# Side-chain replacements in a minibinder against a streptococcal DUF1642 protein

The target is a DUF1642 domain-containing protein from Streptococcus.

Target sequence: MNKQELIGKIKSAETLYLSSCPFIGKKLILDLVKQLEEPKERVTLPRPVANWISCVRGQNKTLHFALENAPEEVNLWFCEDEKNRQNVFADAWVNGYHIEKEKQYIVAVKNIDKNCKYLKWNVLQKYWYIGNDNNTLDLRSHHTMEKLQKGGFGDVFTNPLFEVEEVD

Starting binder sequence: SHYYKELYKQLEKQRAAWLDILQGLKQLLEQNKGNSRNSRILRTAIQIARMVIMQTEMEMEMVQKKIN

Backbone model:
């Protein structure tokens, strides 16, 4: 339920005249709910841009410094849509931001038992294996494109022996 | 008794509407946990809604006595 939906419910509530309490209560609550601040939508940034903001804010530098001294990767990001991305950066500087989630994938071998068909990475022992689809901190079944490519599994997206599903 | 039975039904509808409003206020409070100003406003609104419900329930009790 949002602010406007609640305001509508309060306005439509029938008030009986047996006492003034429901009538005064309705007016007071409407005035209070109308005073609620609208949530600000925080912009979403790529990790390198977020790291840059965190770095320069930690050094107590200005927004001007951050724009003028950005590393190459951040400058490339600006150049892709210069008119908008400087505004996005300034908004993130003032109002905060979310960091863009990297896409992850589940990879399965076709025609194999469901408990033994998923590509897994053992984080502690540092090897790939086949197992179940349970994704834990140490036994990964969700993988980034970068991790798959570095592991030699970049071809699973076009190989008919594999099924690849994007994680929601 | 017909008048008081109808009034009781109207008070039941009022109580049900204000319980729904109270639930909506609680949902907004949960959504606004990170905003201290909005949280204070919503807690005050919740207290007022509870008072409206309590008064409505007292009026229903008084009306029920007149039916009986």
């Amino acid at each position: 339920m949002n602010k406007q939906e609640l305001i509508g419910k309060i306005k439509s509530a029938e008030t009986l005249y047996l006492s003034s309490c429901p009538f005064i209560g309705k007016k007071l609550i409407l005035d209070l709910v109308k005073q609620l601040e609208e949530p600000k939508e925080r912009v979403t940034l790529p990790r390198p841009v977020a790291n840059w903001i965190s770095c320069v804010r930690g050094q107590n530098k200005t927004l001007h410094f951050a724009l003028e001294n950005a590393p190459e990767e951040v400058n490339l990001w600006f150049c892709e849509d210069e008119k908008n991305r400087q505004n996005v950066f300034a908004d993130a500087w003032v109002n905060g931001y979310h960091i863009e989630k990297e896409k992850q994938y589940i990879v399965a071998v076709k025609n194999i038992d469901k408990n033994c068909k998923y590509l897994k990475w053992n984080v502690l022992q540092k090897y790939w294996y086949i197992g179940n689809d349970n994704n834990t901190l140490d036994l990964r079944s969700h993988h980034t494109m970068e991790k798959l490519q570095k592991g030699g599994f970049g071809d699973v997206f076009t190989n008919p022996l594999f099924e690849v599903e994007e994680v929601d | 008794s017909h008048y008081y039975k109808e009034l009781y039904k109207q008070l039941e509808k009022q109580r049900a509407a204000w319980l729904d409003i109270l639930q909506g206020l609680k949902q907004l409070l949960e959504q606004n946990k990170g905003n201290s100003r909005n949280s204070r406003i919503l807690r005050t609104a919740i207290q007022i809604a509870r008072m409206v419900i309590m008064q409505t329930e007292m009026e229903m009790e008084m009306v029920q006595k007149k039916i009986n």

All structures and binding outcomes described here are computed predictions, and none has been checked by experiment.

## 1. Q55→D

The predicted outcome of Q55→D for engagement of the target is an improvement. Glutamine at this site in the binder's second helix rests against target C21. Aspartate keeps that contact and adds a hydrogen bond to target S19, suggesting that its short carboxylate is well placed to meet this loop residue. The variant becomes the working design.

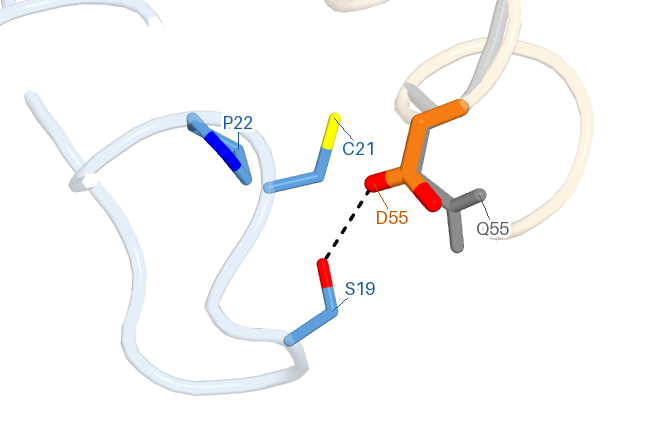
Q55→D beside target S19, C21 and P22, with the old side chain in gray, the new one in orange and target residues in blue. These views use one predicted model apiece and draw its polar contacts as dashes; the text goes by what most predictions agree on, which may be fewer bonds.

## 2. I48→M

The modelled effect of I48→M is probably no real difference in affinity. Isoleucine, midway along the second helix, lies against target G25, L28 and I29. Methionine exchanges G25 for L32, while binder A45 and V52 lose touch with target I29 and C21, respectively. Either hydrophobic side chain appears to suit this nonpolar helical face, and I48 is retained.

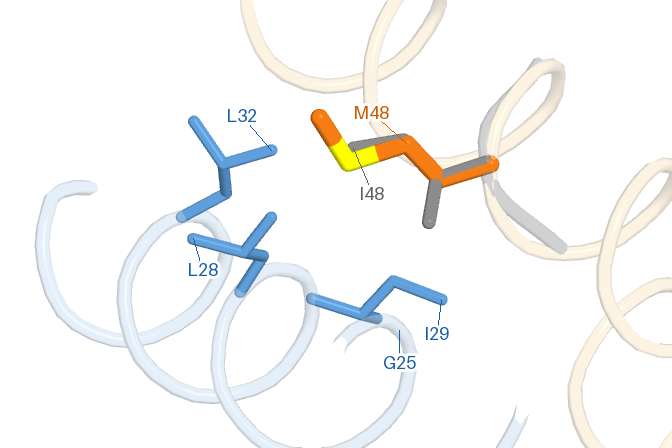
I48→M with target G25, L28, I29 and L32.

## 3. R37→K

With R37→K installed, the design is expected to bind equally well. Arginine, near the start of the second helix, forms a salt bridge with target E37 and a hydrogen bond to the backbone of target Q35. Lysine preserves the salt bridge but not the backbone bond, which therefore seems to contribute little. The working design keeps R37.

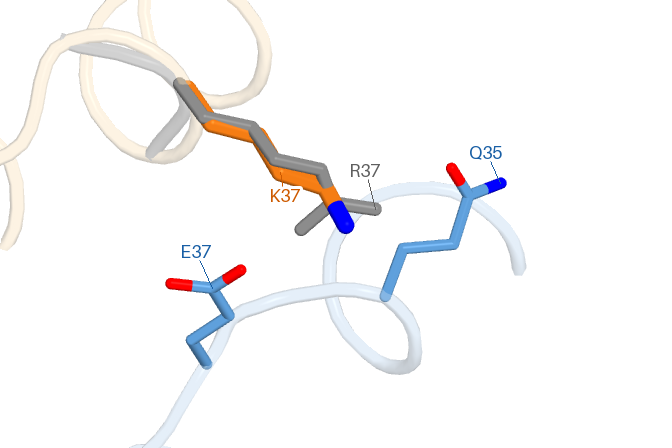
R37→K with target Q35 and E37.

## 4. Q10→Y

For Q10→Y, the computed outcome is a loss in target engagement. Glutamine in the first helix touches target L16, and tyrosine reaches both L16 and E14. Elsewhere, binder A45 gains contact with target L32, and binder V52 parts from target C21. The ring may be a poor neighbor for the acidic E14, although the contacts offer no clear explanation. Q10 stays.

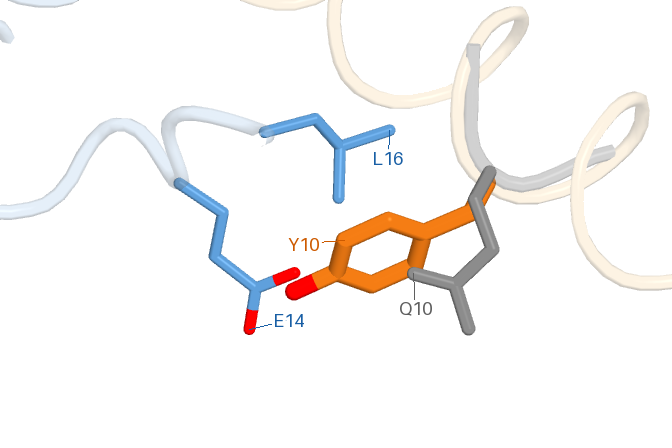
Q10→Y with target E14 and L16.

## 5. Q14→V

The prediction for Q14→V is a probable drop in affinity. This first-helix glutamine hydrogen-bonds to the backbone of target L16 and touches target P22. Valine sits against target E14 and L16, but its short, nonpolar side chain cannot form a hydrogen bond. The binder plausibly loses an anchor on the target loop, and the replacement is set aside.

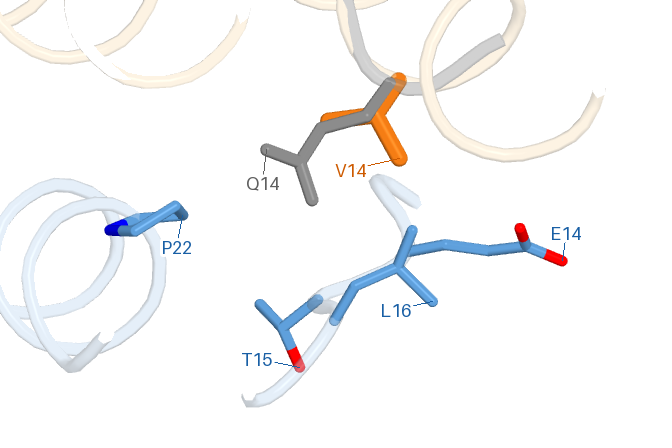
Q14→V with target E14, T15, L16 and P22.

## 6. Q14→H

With Q14→H in place, the design is predicted to be an inferior binder. Histidine keeps the contact with target P22 but bonds to the target backbone at E14 instead of L16. Binder A45 also meets target L32, while binder V52 leaves target C21. Together with round 5, this suggests that the particular bond to L16 matters and that a neighboring one is no substitute. Q14 is retained.

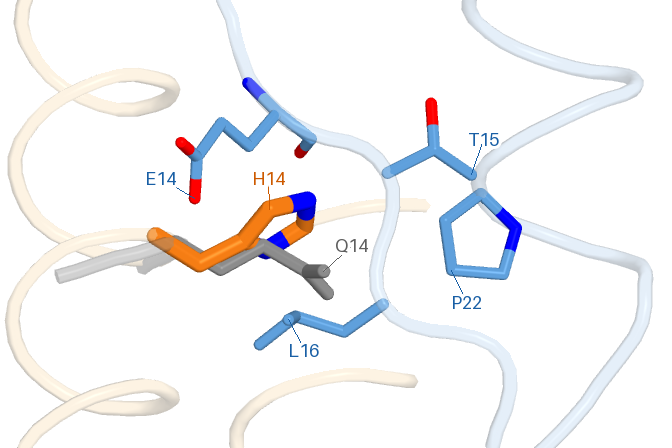
Q14→H with target E14, T15, L16 and P22.

## 7. D20→G

D20→G leaves predicted engagement of the target essentially unchanged. Aspartate in the first helix lies alongside target K9 and forms a salt bridge with it, whereas glycine hardly reaches that residue. The ion pair may be worth little, as is common where water competes for the charges. The working design keeps D20.

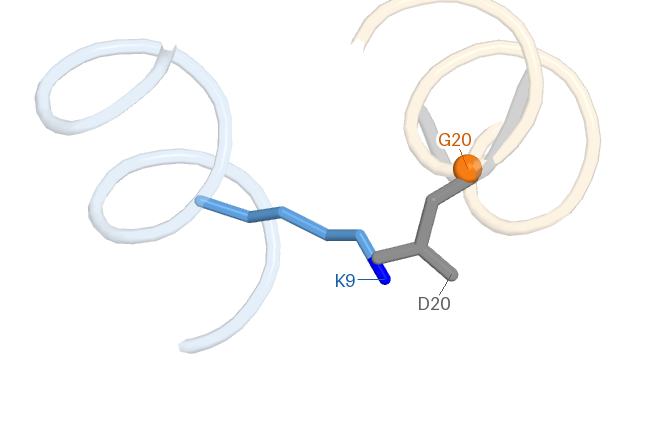
D20→G with target K9.

## 8. Q27→M

Q27→M probably makes no real difference to modelled affinity. Glutamine, late in the first helix, touches target M1, and methionine does the same. A more hydrophobic side chain evidently finds nothing further to grip at the target's N-terminus, and Q27 remains.

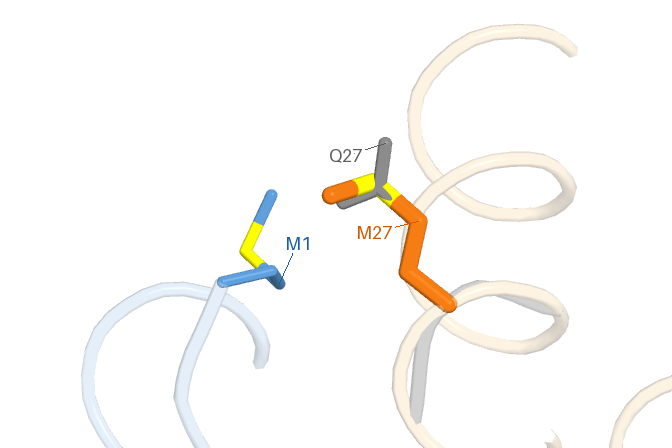
Q27→M with target M1.

## 9. N38→V

Carrying N38→V, the design is expected to be a far poorer binder. Asparagine, early in the second helix, contacts target L36 and E37 and hydrogen-bonds to the E37 backbone. Valine retains only the L36 contact. Binder L28 also separates from target N2 and L6, and binder Q31 loses its bond to the backbone of target M1.

New hydrogen bonds from binder Q27 to that backbone and from binder R37 to target N95 do not compensate. The asparagine appears to hold this end of the interface in register, and it is kept.

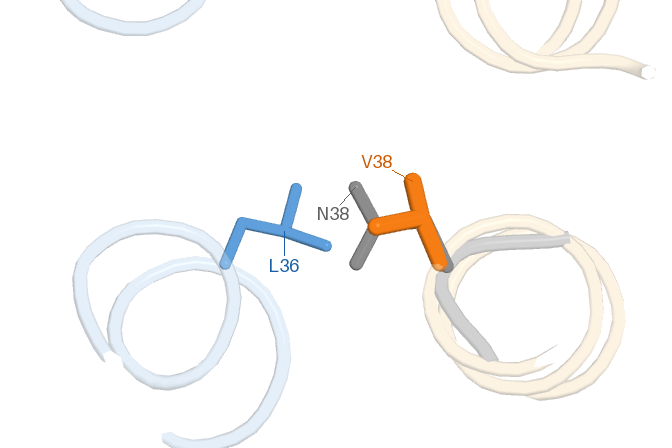
N38→V with target L36, the previous binder superimposed on the new pose.

## 10. Q23→K

The computed result of Q23→K is no appreciable change in target engagement. Neither glutamine nor lysine at this first-helix position makes a persistent contact with the target, so the added positive charge presumably has no partner. The replacement is not carried forward.

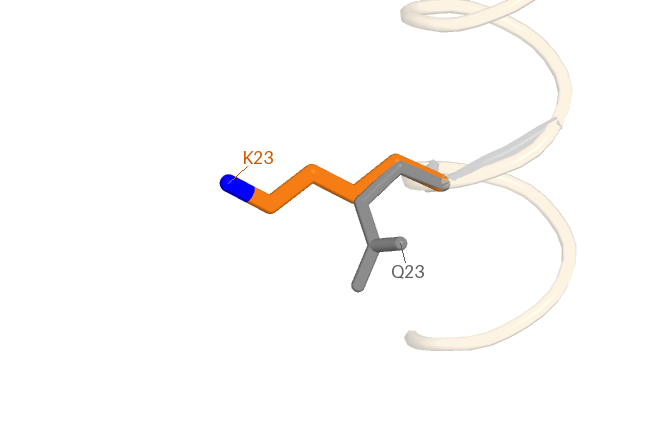
Q23→K, with no target residue near enough to be shown.

## 11. I41→L

For I41→L, the likely reading is that predicted affinity holds steady. Isoleucine in the second helix nestles among target L32, Q35 and L36. Leucine keeps Q35 and L36 but gives up L32, which binder A45 now touches. Hydrophobic coverage seems merely to be redistributed, and the working design retains I41.

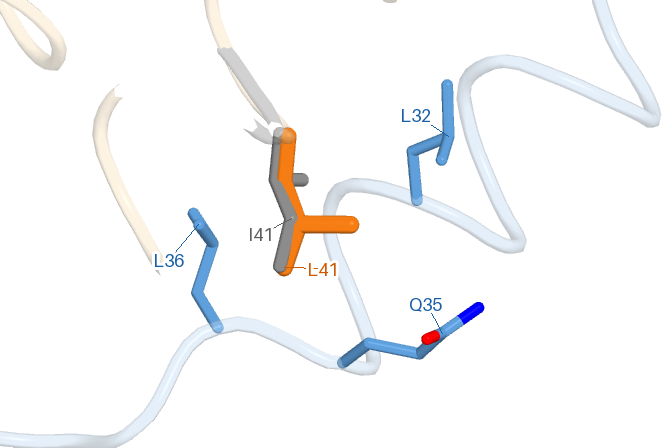
I41→L with target L32, Q35 and L36.

## 12. N38→W

With N38→W installed, the design is predicted to bind much more weakly. Tryptophan contacts target L36 and bonds to its backbone, but the asparagine's interactions with target E37 disappear. So do the hydrogen bonds from binder N35 to target E37 and from binder Q31 to target M1, along with the contact between binder Q14 and target P22.

Binder R40 and I41 now meet target V94, and R40 comes close to the like-charged target R57. Both valine and tryptophan forfeit the bond to the E37 backbone, which supports a specific role for asparagine. N38 stays.

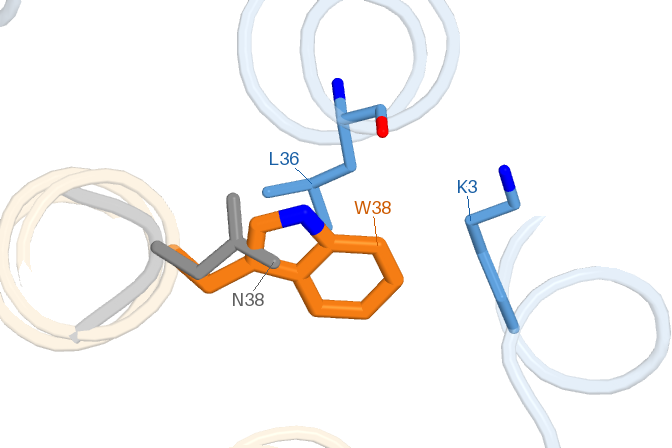
N38→W with target K3 and L36, the previous binder superimposed on the new pose.

## 13. I48→Y

The modelled outcome of I48→Y is about the same engagement of the target. Like methionine, tyrosine contacts target L28, I29 and L32 and relinquishes G25. Binder A45 moves from target I29 to L32, and binder V52 trades target C21 for G25. This patch appears to accept large side chains of quite different shapes. I48 is again retained.

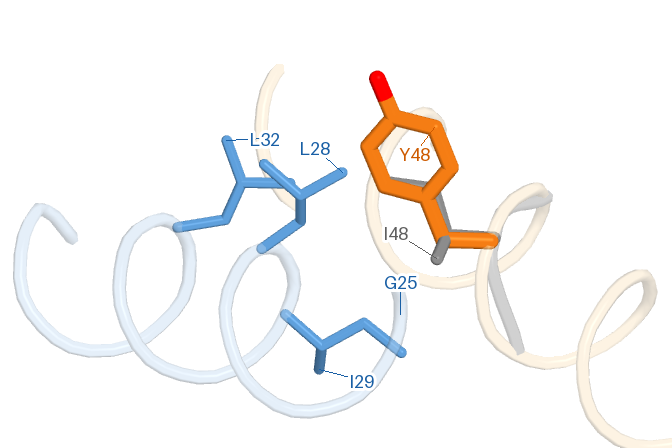
I48→Y with target G25, L28, I29 and L32.

## 14. E59→H

The prediction for E59→H is a probable gain in affinity. Late in the second helix, glutamate and histidine both lean on target L18, and the only other change is that binder I21 loses contact with target K9. The contacts therefore do not explain the gain, though a largely neutral ring may suit the leucine better than a carboxylate does. H59 joins D55 in the working design.

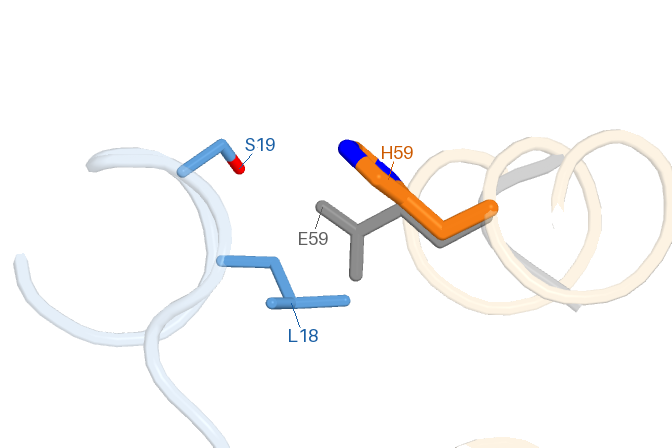
E59→H with target L18 and S19.

## 15. A49→Y

Once A49→Y is introduced, the design is expected to be a greatly inferior binder. Alanine in the second helix only grazes target I29. Tyrosine presses against target L16 and I29, and the binder settles into a different position. Binder L7 and L11 lose target L18, and L11 also loses L16.

Binder Q14, W18 and I21 gain contacts with target E14, L16 and K9, respectively, without offsetting the loss. The ring probably has too little room and displaces the first helix. A49 is kept.

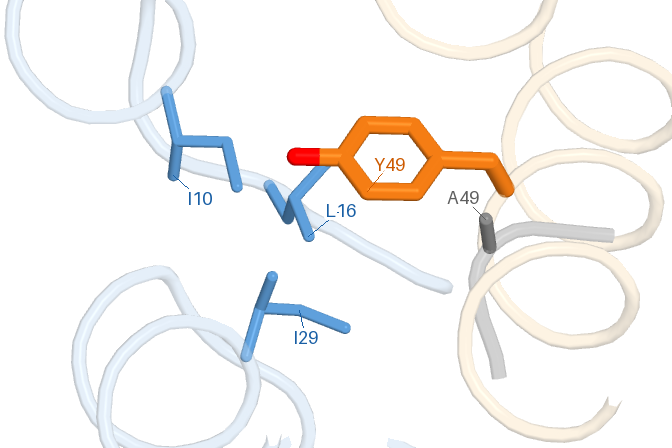
A49→Y with target I10, L16 and I29.

## 16. W18→N

W18→N produces no real change in computed target engagement. Tryptophan in the first helix lies against target K26 and I29, whereas asparagine makes no lasting contact. Binder A45 also loses target I29. That so large a residue is dispensable suggests that it brings little net benefit here. The working design keeps W18.

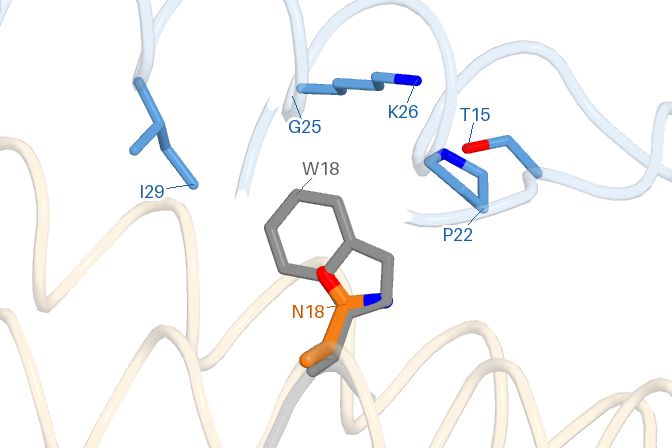
W18→N with target T15, P22, G25, K26 and I29.

## 17. R37→Q

R37→Q most likely leaves predicted affinity where it stands. Glutamine only brushes target E37, giving up both the arginine's salt bridge to it and the bond to the backbone of target Q35. Read alongside round 3, this implies that neither interaction is essential. The replacement is not adopted.

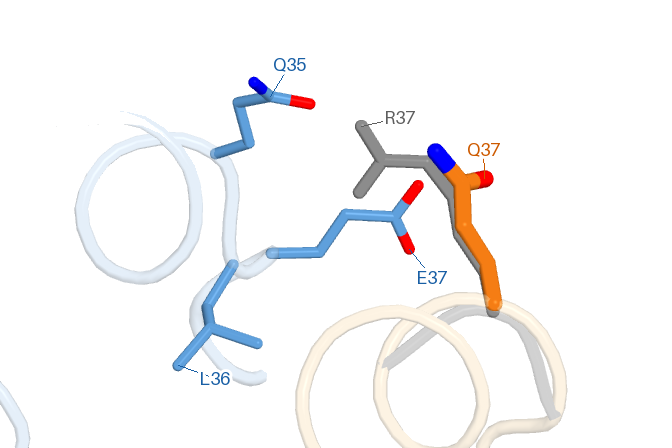
R37→Q with target Q35, L36 and E37.

## 18. W18→F

With W18→F installed, the design is predicted to be a superior binder. Phenylalanine keeps the tryptophan's contact with target K26 and touches target T15 in place of I29. Binder K13 gains a salt bridge with target E14 and binder A17 meets target A13, while binder A45 loses target I29.

The smaller ring may let the first helix fit more closely against the target loop. Since asparagine brings no gain, reducing size seems to help only if nonpolar contact is preserved. F18 enters the working design.

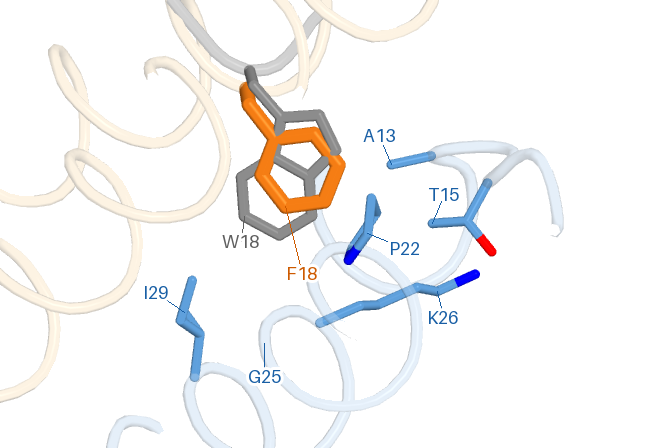
W18→F with target A13, T15, P22, G25, K26 and I29.

## 19. D55→M

The predicted outcome of D55→M for engagement of the target is a loss. Methionine still touches target C21 but lacks the aspartate's hydrogen bond to target S19. Binder L7 shifts from target L18 to L16, binder L11 loses target L18, and binder V52 loses target C21. In agreement with round 1, the bond to S19 appears to steady this region. D55 is retained.

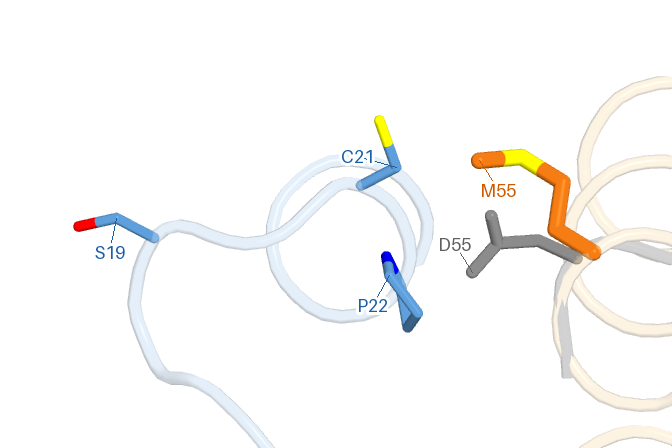
D55→M with target S19, C21 and P22.

## Final design and target preferences

The best design overall combines Q55→D, E59→H and W18→F. It is predicted to bind far better than the starting design, and its interface is modelled with confidence.

Final binder sequence: SHYYKELYKQLEKQRAAFLDILQGLKQLLEQNKGNSRNSRILRTAIQIARMVIMDTEMHMEMVQKKIN

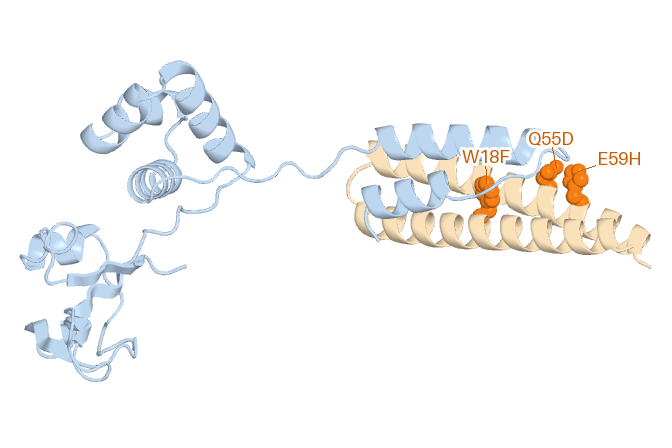
The final complex, with the target in pale blue, the binder in pale orange and side chains that differ from the start as orange spheres.

The predictions favor a hydrophobic binder face held in register by precisely placed hydrogen bonds. The preferred polar residues are asparagine at binder position 38, bonding to the backbone of target E37, glutamine at 14, bonding to the backbone of target L16, and aspartate at 55, bonding to target S19. Phenylalanine is favored at 18, against target T15 and K26, as is histidine at 59, beside target L18.

Binder positions 41 and 48 cover the target surface from G25 to L36 and tolerate the other largely hydrophobic residues tried. Binder L7, L11, I21, L25, L28, L42 and V52 supply further nonpolar contact, although their preferences are untested. The salt bridges at binder positions 20 and 37 each appear dispensable, and the replacements at 23 and 27 make little difference.

The predictions most strongly disfavor giving up binder N38 or placing a bulky ring at 49, where alanine fits. They also argue against tyrosine at 10 and against side chains at 14 or 55 that remove or redirect the hydrogen bonds to the target loop.